Designing a minibinder against a HicB-like antitoxin

The binder covered a surface made of several strands, a loop and one face of a helix on the target, a HicB-like antitoxin domain-containing protein from the Parcubacteria group. The strands offered a hydrophobic patch alongside exposed backbone and serine hydroxyls, the loop was acidic, and the helix carried a leucine between glutamates. All structures and binding effects described here were predicted by computation, and none was measured.

Target sequence: MPQIKLKTEFFEEDGQIIGIAPEINVGSSGRDIVDAQRSLKEAIELWIEGCIEMGTLEQVLDEDGFSRKADGDWVHRQALSHQTATFSLPDLAVMA

Starting binder, 75 residues in three helices: SRRIYRTFAEVARAAERAVEEVERALRESGEEITRASAFRIAQRLADEQGFADELLRNFFYEEVLGGLVRIAEAQ

This is the structural model for those sequences.
């Protein structure tokens, strides 16, 4: 059975834990990290189910930057580097 | 006019309200939903919100879908 590996990110917002799978733009929330993990897993599974029912799973994964490997698994394109850069912004409070 | 949401928590609360409204409407009409119709209803509700941000739109959609699937499974 082919598999897909997805990055998941979690952060606190307004007393909740938000979970995101940024590669496919799916998110969910929970009362704590464990609940958010469960909720995000459910959301991802439903997203896959919806894509399969529409016959669009391969197209959407391709558009999201995934390529199918010879073993049938899907792999997201890998970044050559991750870099941070700083840019100046105007002081918006002074400009108001 | 389009609803503008700024945080995931705000969207989660909007999704909860949307699910509650569907549940109320089903009780009043006596109608039931299926797992398949939950997908269509969640898509329609997400489109009606008019999100500018795709991540927030998909977040709303998945939160509503999860709630509607739970309703369908409880029927």
């Amino acid at each position: 059975m082919p598999q897909i590996k997805l990055k998941t990110e979690f952060f606190e917002e307004d007393g909740q834990i938000i979970g995101i799978a940024p590669e496919i733009n799916v998110g969910s929330s929970g009362r704590d990290i464990v609940d958010a993990q469960r909720s995000l897993k459910e959301a991802i599974e439903l997203w896959i189910e919806g894509c399969i029912e529409m016959g669009t799973l391969e197209q959407v994964l391709d558009e999201d930057g995934f390529s199918r490997k010879a073993d049938g698994d899907w792999v997201h394109r890998q970044a050559l580097s991750h870099q941070t850069a700083t840019f100046s912004l105007p002081d918006l409070a002074v400009m108001a | 006019s389009r609803r503008i949401y700024r945080t995931f928590a705000e969207v989660a609360r909007a999704a909860e309200r949307a699910v509650e409204e569907v549940e109320r409407a089903l009780r009043e009409s006596g109608e039931e939903i299926t797992r398949a119709s939950a997908f269509r209803i969640a898509q329609r509700l997400a489109d009606e919100q008019g999100f500018a941000d795709e991540l927030l739109r998909n977040f709303f959609y998945e939160e509503v879908l999860g709630g509607l699937v739970r309703i369908a499974e409880a029927q």

In the starting model, F8 and A9 of the binder's first helix sat by the target's E13, with F8 reaching the patch formed by target F11, I18 and I20. From the second helix, binder R35 paired with target E49, and binder F39 rested on target L46, E49 and G50. The third helix ran along the target strand from N25 to S29 and also met target E42 and L46. Each trial made one or more replacements in the working design, meaning the best design up to that point, and was judged against it.

Trial 1 made the replacement E62→D in the binder's third helix, and the variant was predicted to be far tighter than the starting design. The glutamate had lain against target V26 and A43 without a hydrogen bond. The aspartate kept V26, gave up A43 and formed a hydrogen bond to the backbone of target G27, while binder F59 picked up target I20 and binder F8 lost its side-on contact with target E13. Shortening the side chain by one carbon probably put the carboxylate where the strand could satisfy it, which matters for a charge held inside an interface. D62 was carried forward.

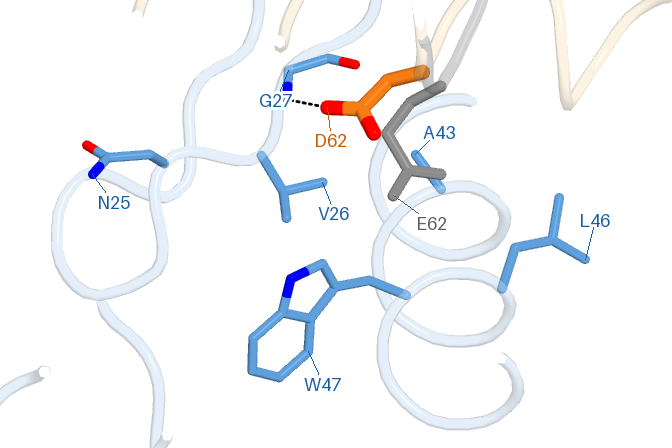
The E62→D replacement near target V26, G27 and A43, with the old side chain in gray, the new one in orange and target residues in blue. In every panel, a dashed line is a polar contact in that particular model; a bond that most other predictions lack is treated as absent in the text.

Trial 2 tested Q49→L in the second helix. If this replacement was made, the prediction ran, the binder would bind the target much worse. Neither side chain had a steady contact with the target, and the only differences lay far away, where binder F8 regained target E13 and binder T7 lost it. The contacts did not explain so large a drop, and Q49 stayed.

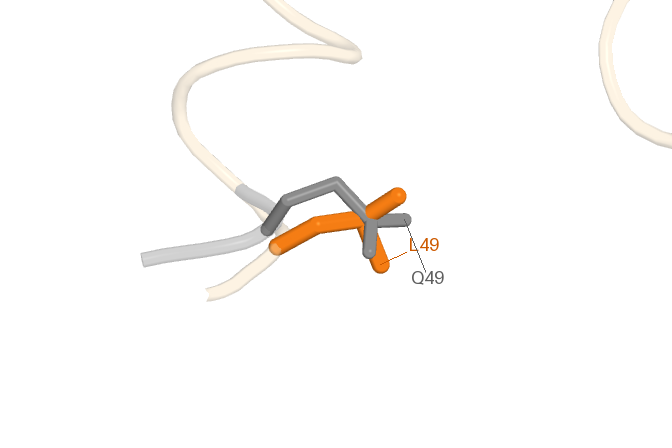
The Q49→L replacement, with no target residue near enough to be drawn.

Trial 3 introduced G66→R in the third helix. Against the target, this variant was predicted to perform better than the working design. The glycine had only grazed target L46. The arginine reached across to hydrogen-bond with target S28 and S39 and lay along S39 and E42, bridging the target's strand and helix. Those contacts may have helped, but so may the removal of glycine, whose flexibility tends to destabilize a helix. R66 joined D62 in the working design.

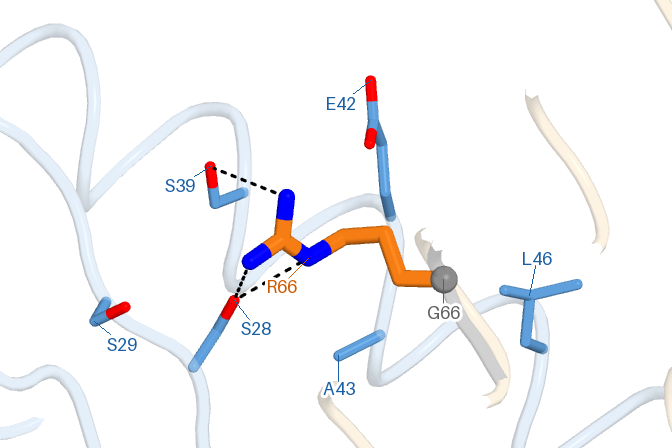
The G66→R replacement among target S28, S39, E42 and L46.

In trial 4, with E63→Y in the third helix, the modelled binder gripped the target far worse. The glutamate had hydrogen-bonded to the side chains of target S28 and S29 and to the backbone of S29. The tyrosine merely leaned on S29, and binder R66 also lost its bond to target S39. A carboxylate can accept hydrogen bonds from neighboring hydroxyls and a backbone amide at once, and the bulky ring apparently could not stand in for it. E63 was kept.

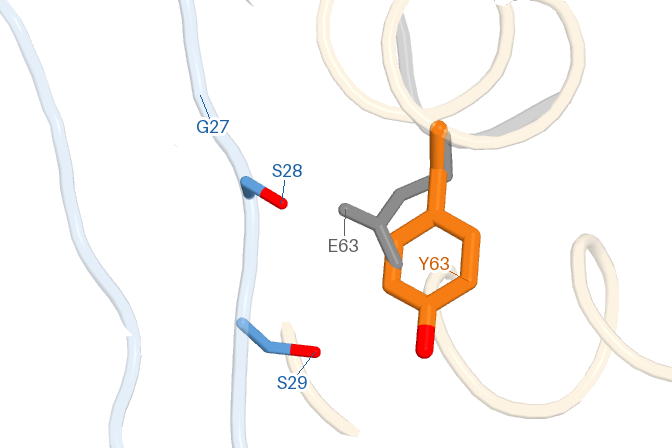
The E63→Y replacement beside target G27, S28 and S29.

Trial 5 made L65→Y, also in the third helix, and the prediction was for a far looser binder than the working design. Tyrosine touched target L46 just as leucine had, but the surroundings suffered. Binder F39 came away from target E49 and G50, and binder R66 lost its hydrogen bond to target S39. The larger side chain may have disturbed the way the binder's second and third helices sat on the target helix. The replacement was dropped.

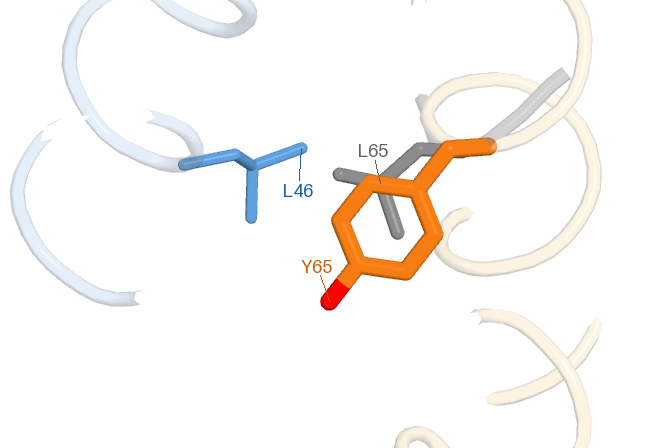
The L65→Y replacement next to target L46.

Trial 6 tried L65→F, and the binder was again expected to bind much worse. The phenylalanine kept the contact with target L46, and binder F39 once more lost target E49 and G50. A new salt bridge from binder R35 to target E53 did not make up the difference. Since phenylalanine lacks tyrosine's hydroxyl, the shared result pointed to the ring's size or shape more than to polarity. L65 remained.

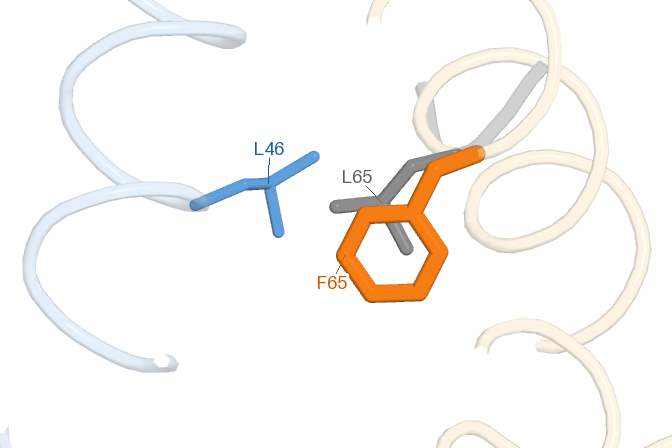
The L65→F replacement next to target L46.

Trial 7 combined A9→G in the first helix with R66→Q in the third. The double variant performed far worse than the working design in the prediction. The alanine had nestled against target E13 and D14, with backbone hydrogen bonds to E13 and Q16, and glycine retained only the bond to E13. Glutamine at 66 kept the bonds to target S28 and S39, added bonds to E42 and the S39 backbone, and touched A43 and L46. Binder T7 also gained a bond to target D14. The thinner contact at position 9 was a plausible cause, but the two effects could not be separated, and neither replacement was kept.

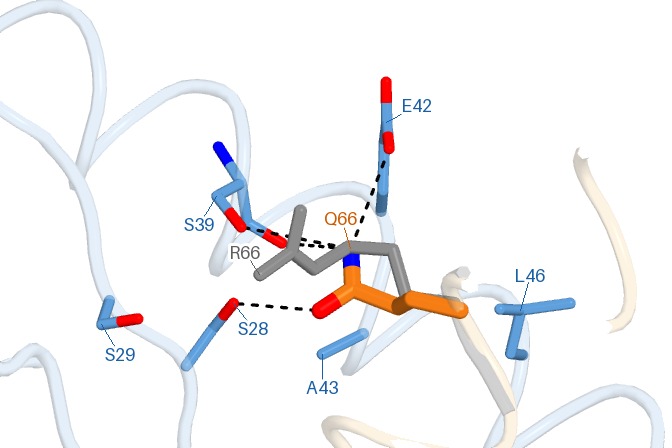
The R66→Q replacement among target S28, S39, E42, A43 and L46.

In trial 8, with R66→T alone, the binder was computed to grip the target about the same. Threonine gave up the arginine's hydrogen bonds and only brushed target E42, A43 and L46. Meanwhile binder R70 gained a hydrogen bond to target S39 and no longer sat close to the like charge of target R38. The arginine's own contacts therefore seemed dispensable, perhaps because R70 compensated, or because much of the benefit in trial 3 came from having a side chain there at all. With no gain from the swap, R66 stayed.

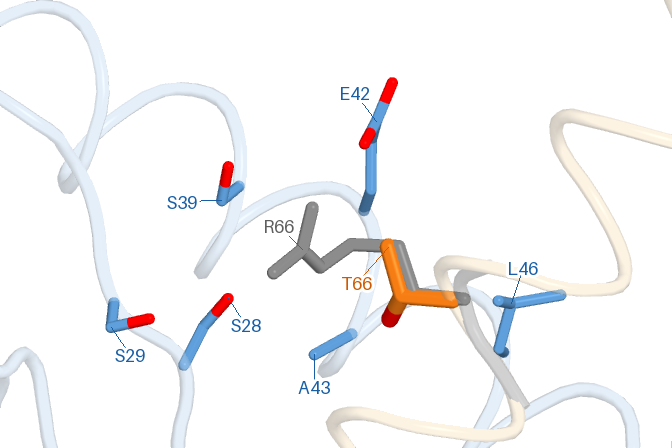
The R66→T replacement near target S39, E42, A43 and L46.

Trial 9 paired E63→M with V69→A, both in the third helix, and the modelled binder was far looser than the working design. Methionine lost the glutamate's hydrogen bonds to target S28 and S29, alanine lost the valine's contact with target L46, and neither found a steady partner. The whole binder shifted on the target. Binder F8 left target I20, while new contacts appeared from binder R40 to target E53 and from binder E54 to target N25. The result agreed with trial 4 on the value of E63, although the smaller residue at 69 could have contributed. Both replacements were discarded.

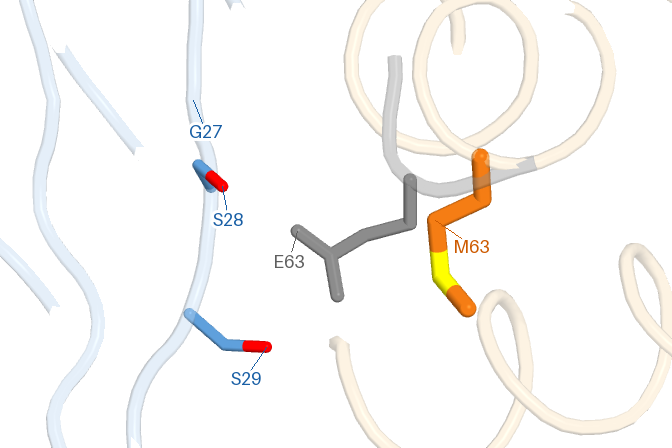
The E63→M replacement beside target G27, S28 and S29.

Trial 10 made A9→E in the first helix, and the forecast was that the binder would bind much worse. The glutamate still touched target E13 and D14 and now lay against Q16, but the backbone hydrogen bond to Q16 was gone. It also placed a negative charge close to target D14, and the salt bridge from binder R13 to D14 disappeared. Repulsion from this acidic stretch probably added to the cost of fitting a longer side chain. A9 was retained.

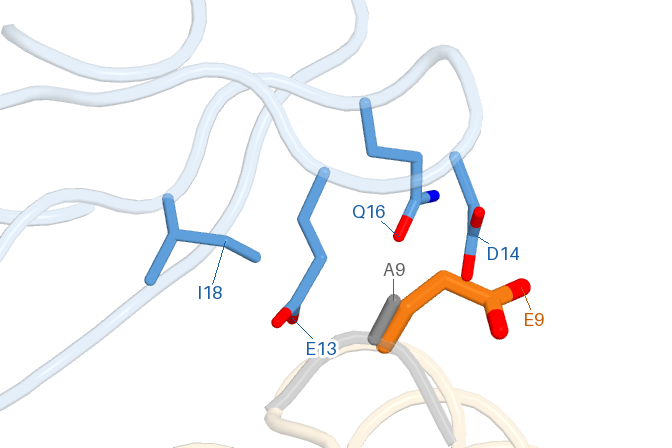
The A9→E replacement near target E13, D14 and Q16.

Trial 11 tested L65→M. Against the target, the variant was predicted to perform far worse than the working design. Methionine maintained the contact with target L46, no contacts were lost elsewhere, and binder R66 even gained a salt bridge to target E42, so the contacts offered no explanation. As a flexible chain had fared as poorly as the rings, bulk could not be the whole story, and the position seemed to favor leucine's particular branched shape. L65 stayed.

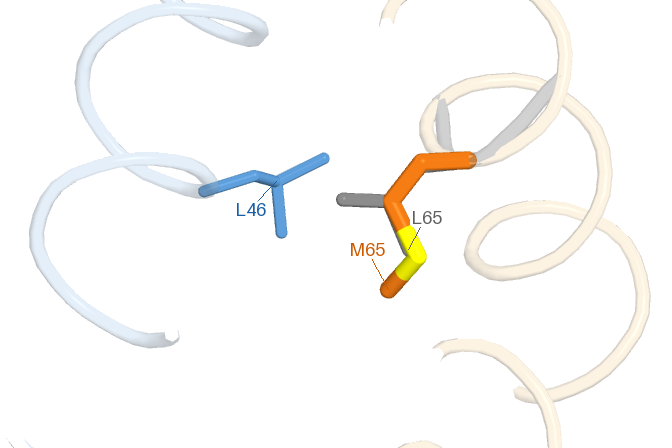
The L65→M replacement next to target L46.

In trial 12, with A9→Y, the binder's predicted grip on the target was far worse. Tyrosine lay against target D14 and Q16 and kept the backbone bond to E13, but it lost the alanine's snug contact with E13 and the backbone bond to Q16. The salt bridge from binder R13 to target D14 broke, as it had with glutamate. Because tyrosine is uncharged, crowding was the likelier common cause, and the working design kept its alanine.

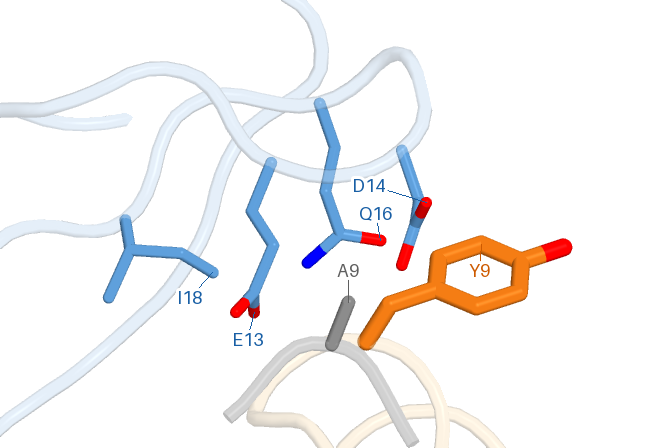
The A9→Y replacement near target E13, D14 and Q16.

Trial 13 made F8→W in the first helix, and the prediction put the variant on par with the working design. Tryptophan covered target F11, I18 and I20 as phenylalanine had, kept the backbone hydrogen bond to E13 and added a side-on contact with that residue. Binder R70 also moved clear of target R38. The patch appeared to have room for a larger ring without rewarding it, and the replacement was not adopted.

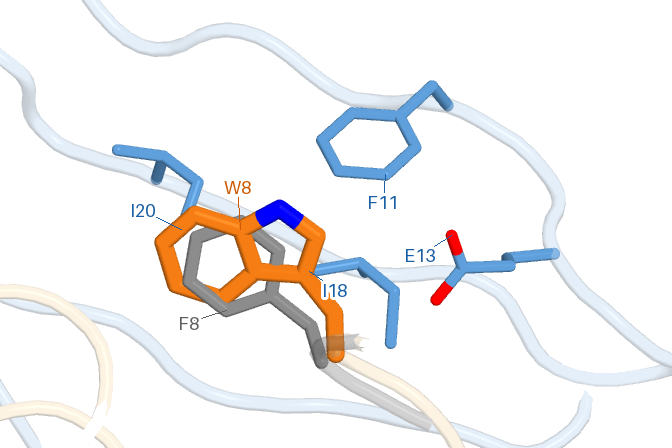
The F8→W replacement over target F11, E13, I18 and I20.

Trial 14 combined F8→Y with L55→Q in the third helix. If both were made, the binder was expected to bind the target better. Tyrosine reproduced the phenylalanine's contacts with target F11, I18 and I20 and its backbone bond to E13. The leucine had rested against target N25, which the glutamine hardly touched. No new contact accounted for the gain. More polar side chains may have suited partly exposed positions, but neither replacement was tested alone, so the credit belonged to the pair. Y8 and Q55 were both carried forward.

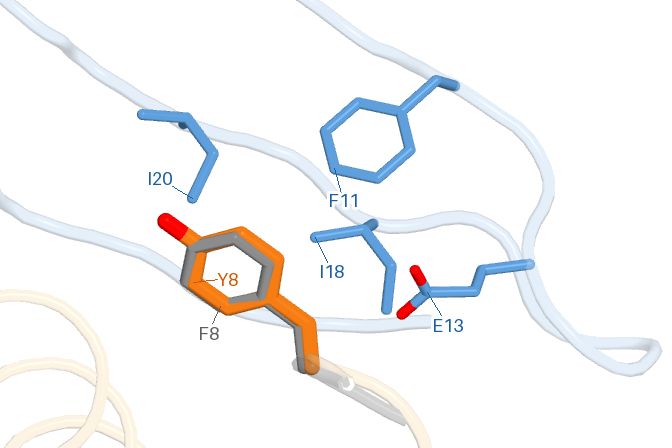
The F8→Y replacement over target F11, E13, I18 and I20.

Trial 15 joined D62→Q with V69→L in the third helix, and this variant performed far worse than the working design in the model. Glutamine stayed against target V26 but lost the hydrogen bond to the G27 backbone. Leucine touched target L46 as valine had, while binder F39 lost target E49 and G50. Binder R66 gained contacts with target E42 and A43, and binder Q55 with target N25, to no avail. The missing backbone bond fitted the reading of trial 1, but crowding around target L46 was also possible. Neither replacement was kept.

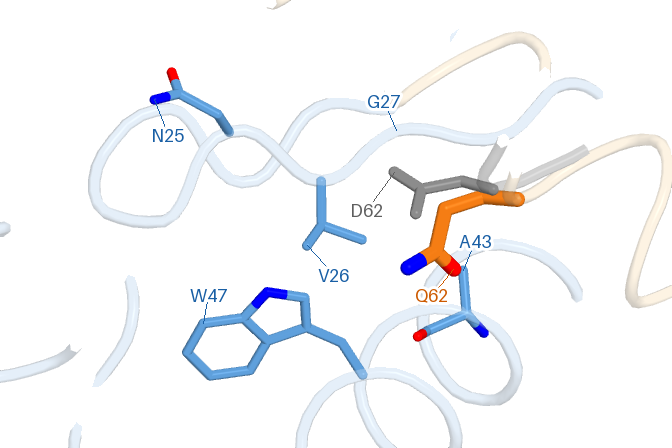
The D62→Q replacement near target V26, G27 and A43.

In trial 16, with Y8→H, the binder was predicted to grip about the same. Histidine kept target F11 and I18 and the backbone bond to E13, though the smaller ring no longer reached I20. That contact thus seemed expendable, and position 8 appeared tolerant of quite different rings. Y8 stayed.

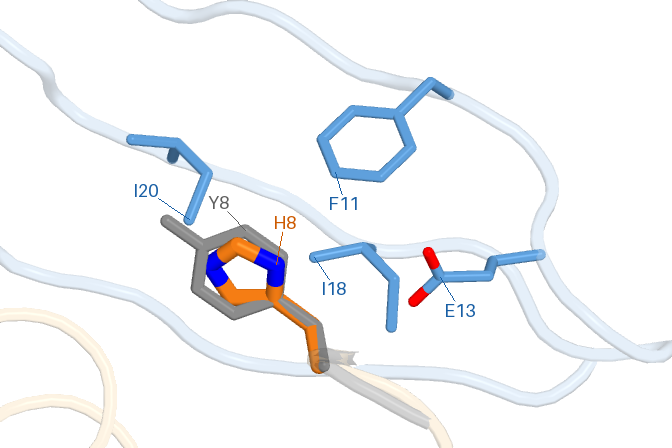
The Y8→H replacement over target F11, E13, I18 and I20.

The best design overall was the one from trial 14, carrying F8→Y, L55→Q, E62→D and G66→R. It was predicted to bind far better than the starting design, and its interface was modelled with confidence.

Final binder: SRRIYRTYAEVARAAERAVEEVERALRESGEEITRASAFRIAQRLADEQGFADEQLRNFFYDEVLRGLVRIAEAQ

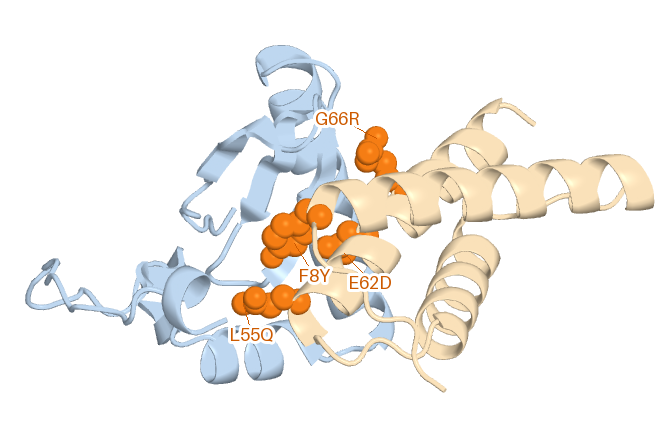
The whole final complex, with the target in pale blue, the binder in pale orange and the side chains that differ from the start as orange spheres.

Along the target's G27 to S29 strand, the predictions favored acidic side chains of the right length: a short aspartate at binder position 62 for the G27 backbone, and a glutamate at 63 for S28 and S29. Around target L46 they favored leucine at 65, with valine at 69 and F39 nearby. Position 66 did better with arginine than with glycine, and threonine served about as well. At the target's F11, I18 and I20 patch, binder position 8 accepted every aromatic ring tried, with F59 covering the patch alongside it, and tyrosine at 8 was favored in combination with glutamine at 55. Beside target E13 and D14, the predictions favored a small alanine at 9, which left binder R13 paired with D14.

The predictions weighed against large or acidic side chains at position 9, tyrosine at 63, rings or methionine at 65, and leucine at 49, even though that position lay away from the target. Glycine at 9, glutamine at 62 or 66, methionine at 63, and alanine or leucine at 69 appeared only in paired replacements that fared poorly, so their individual effects remained uncertain.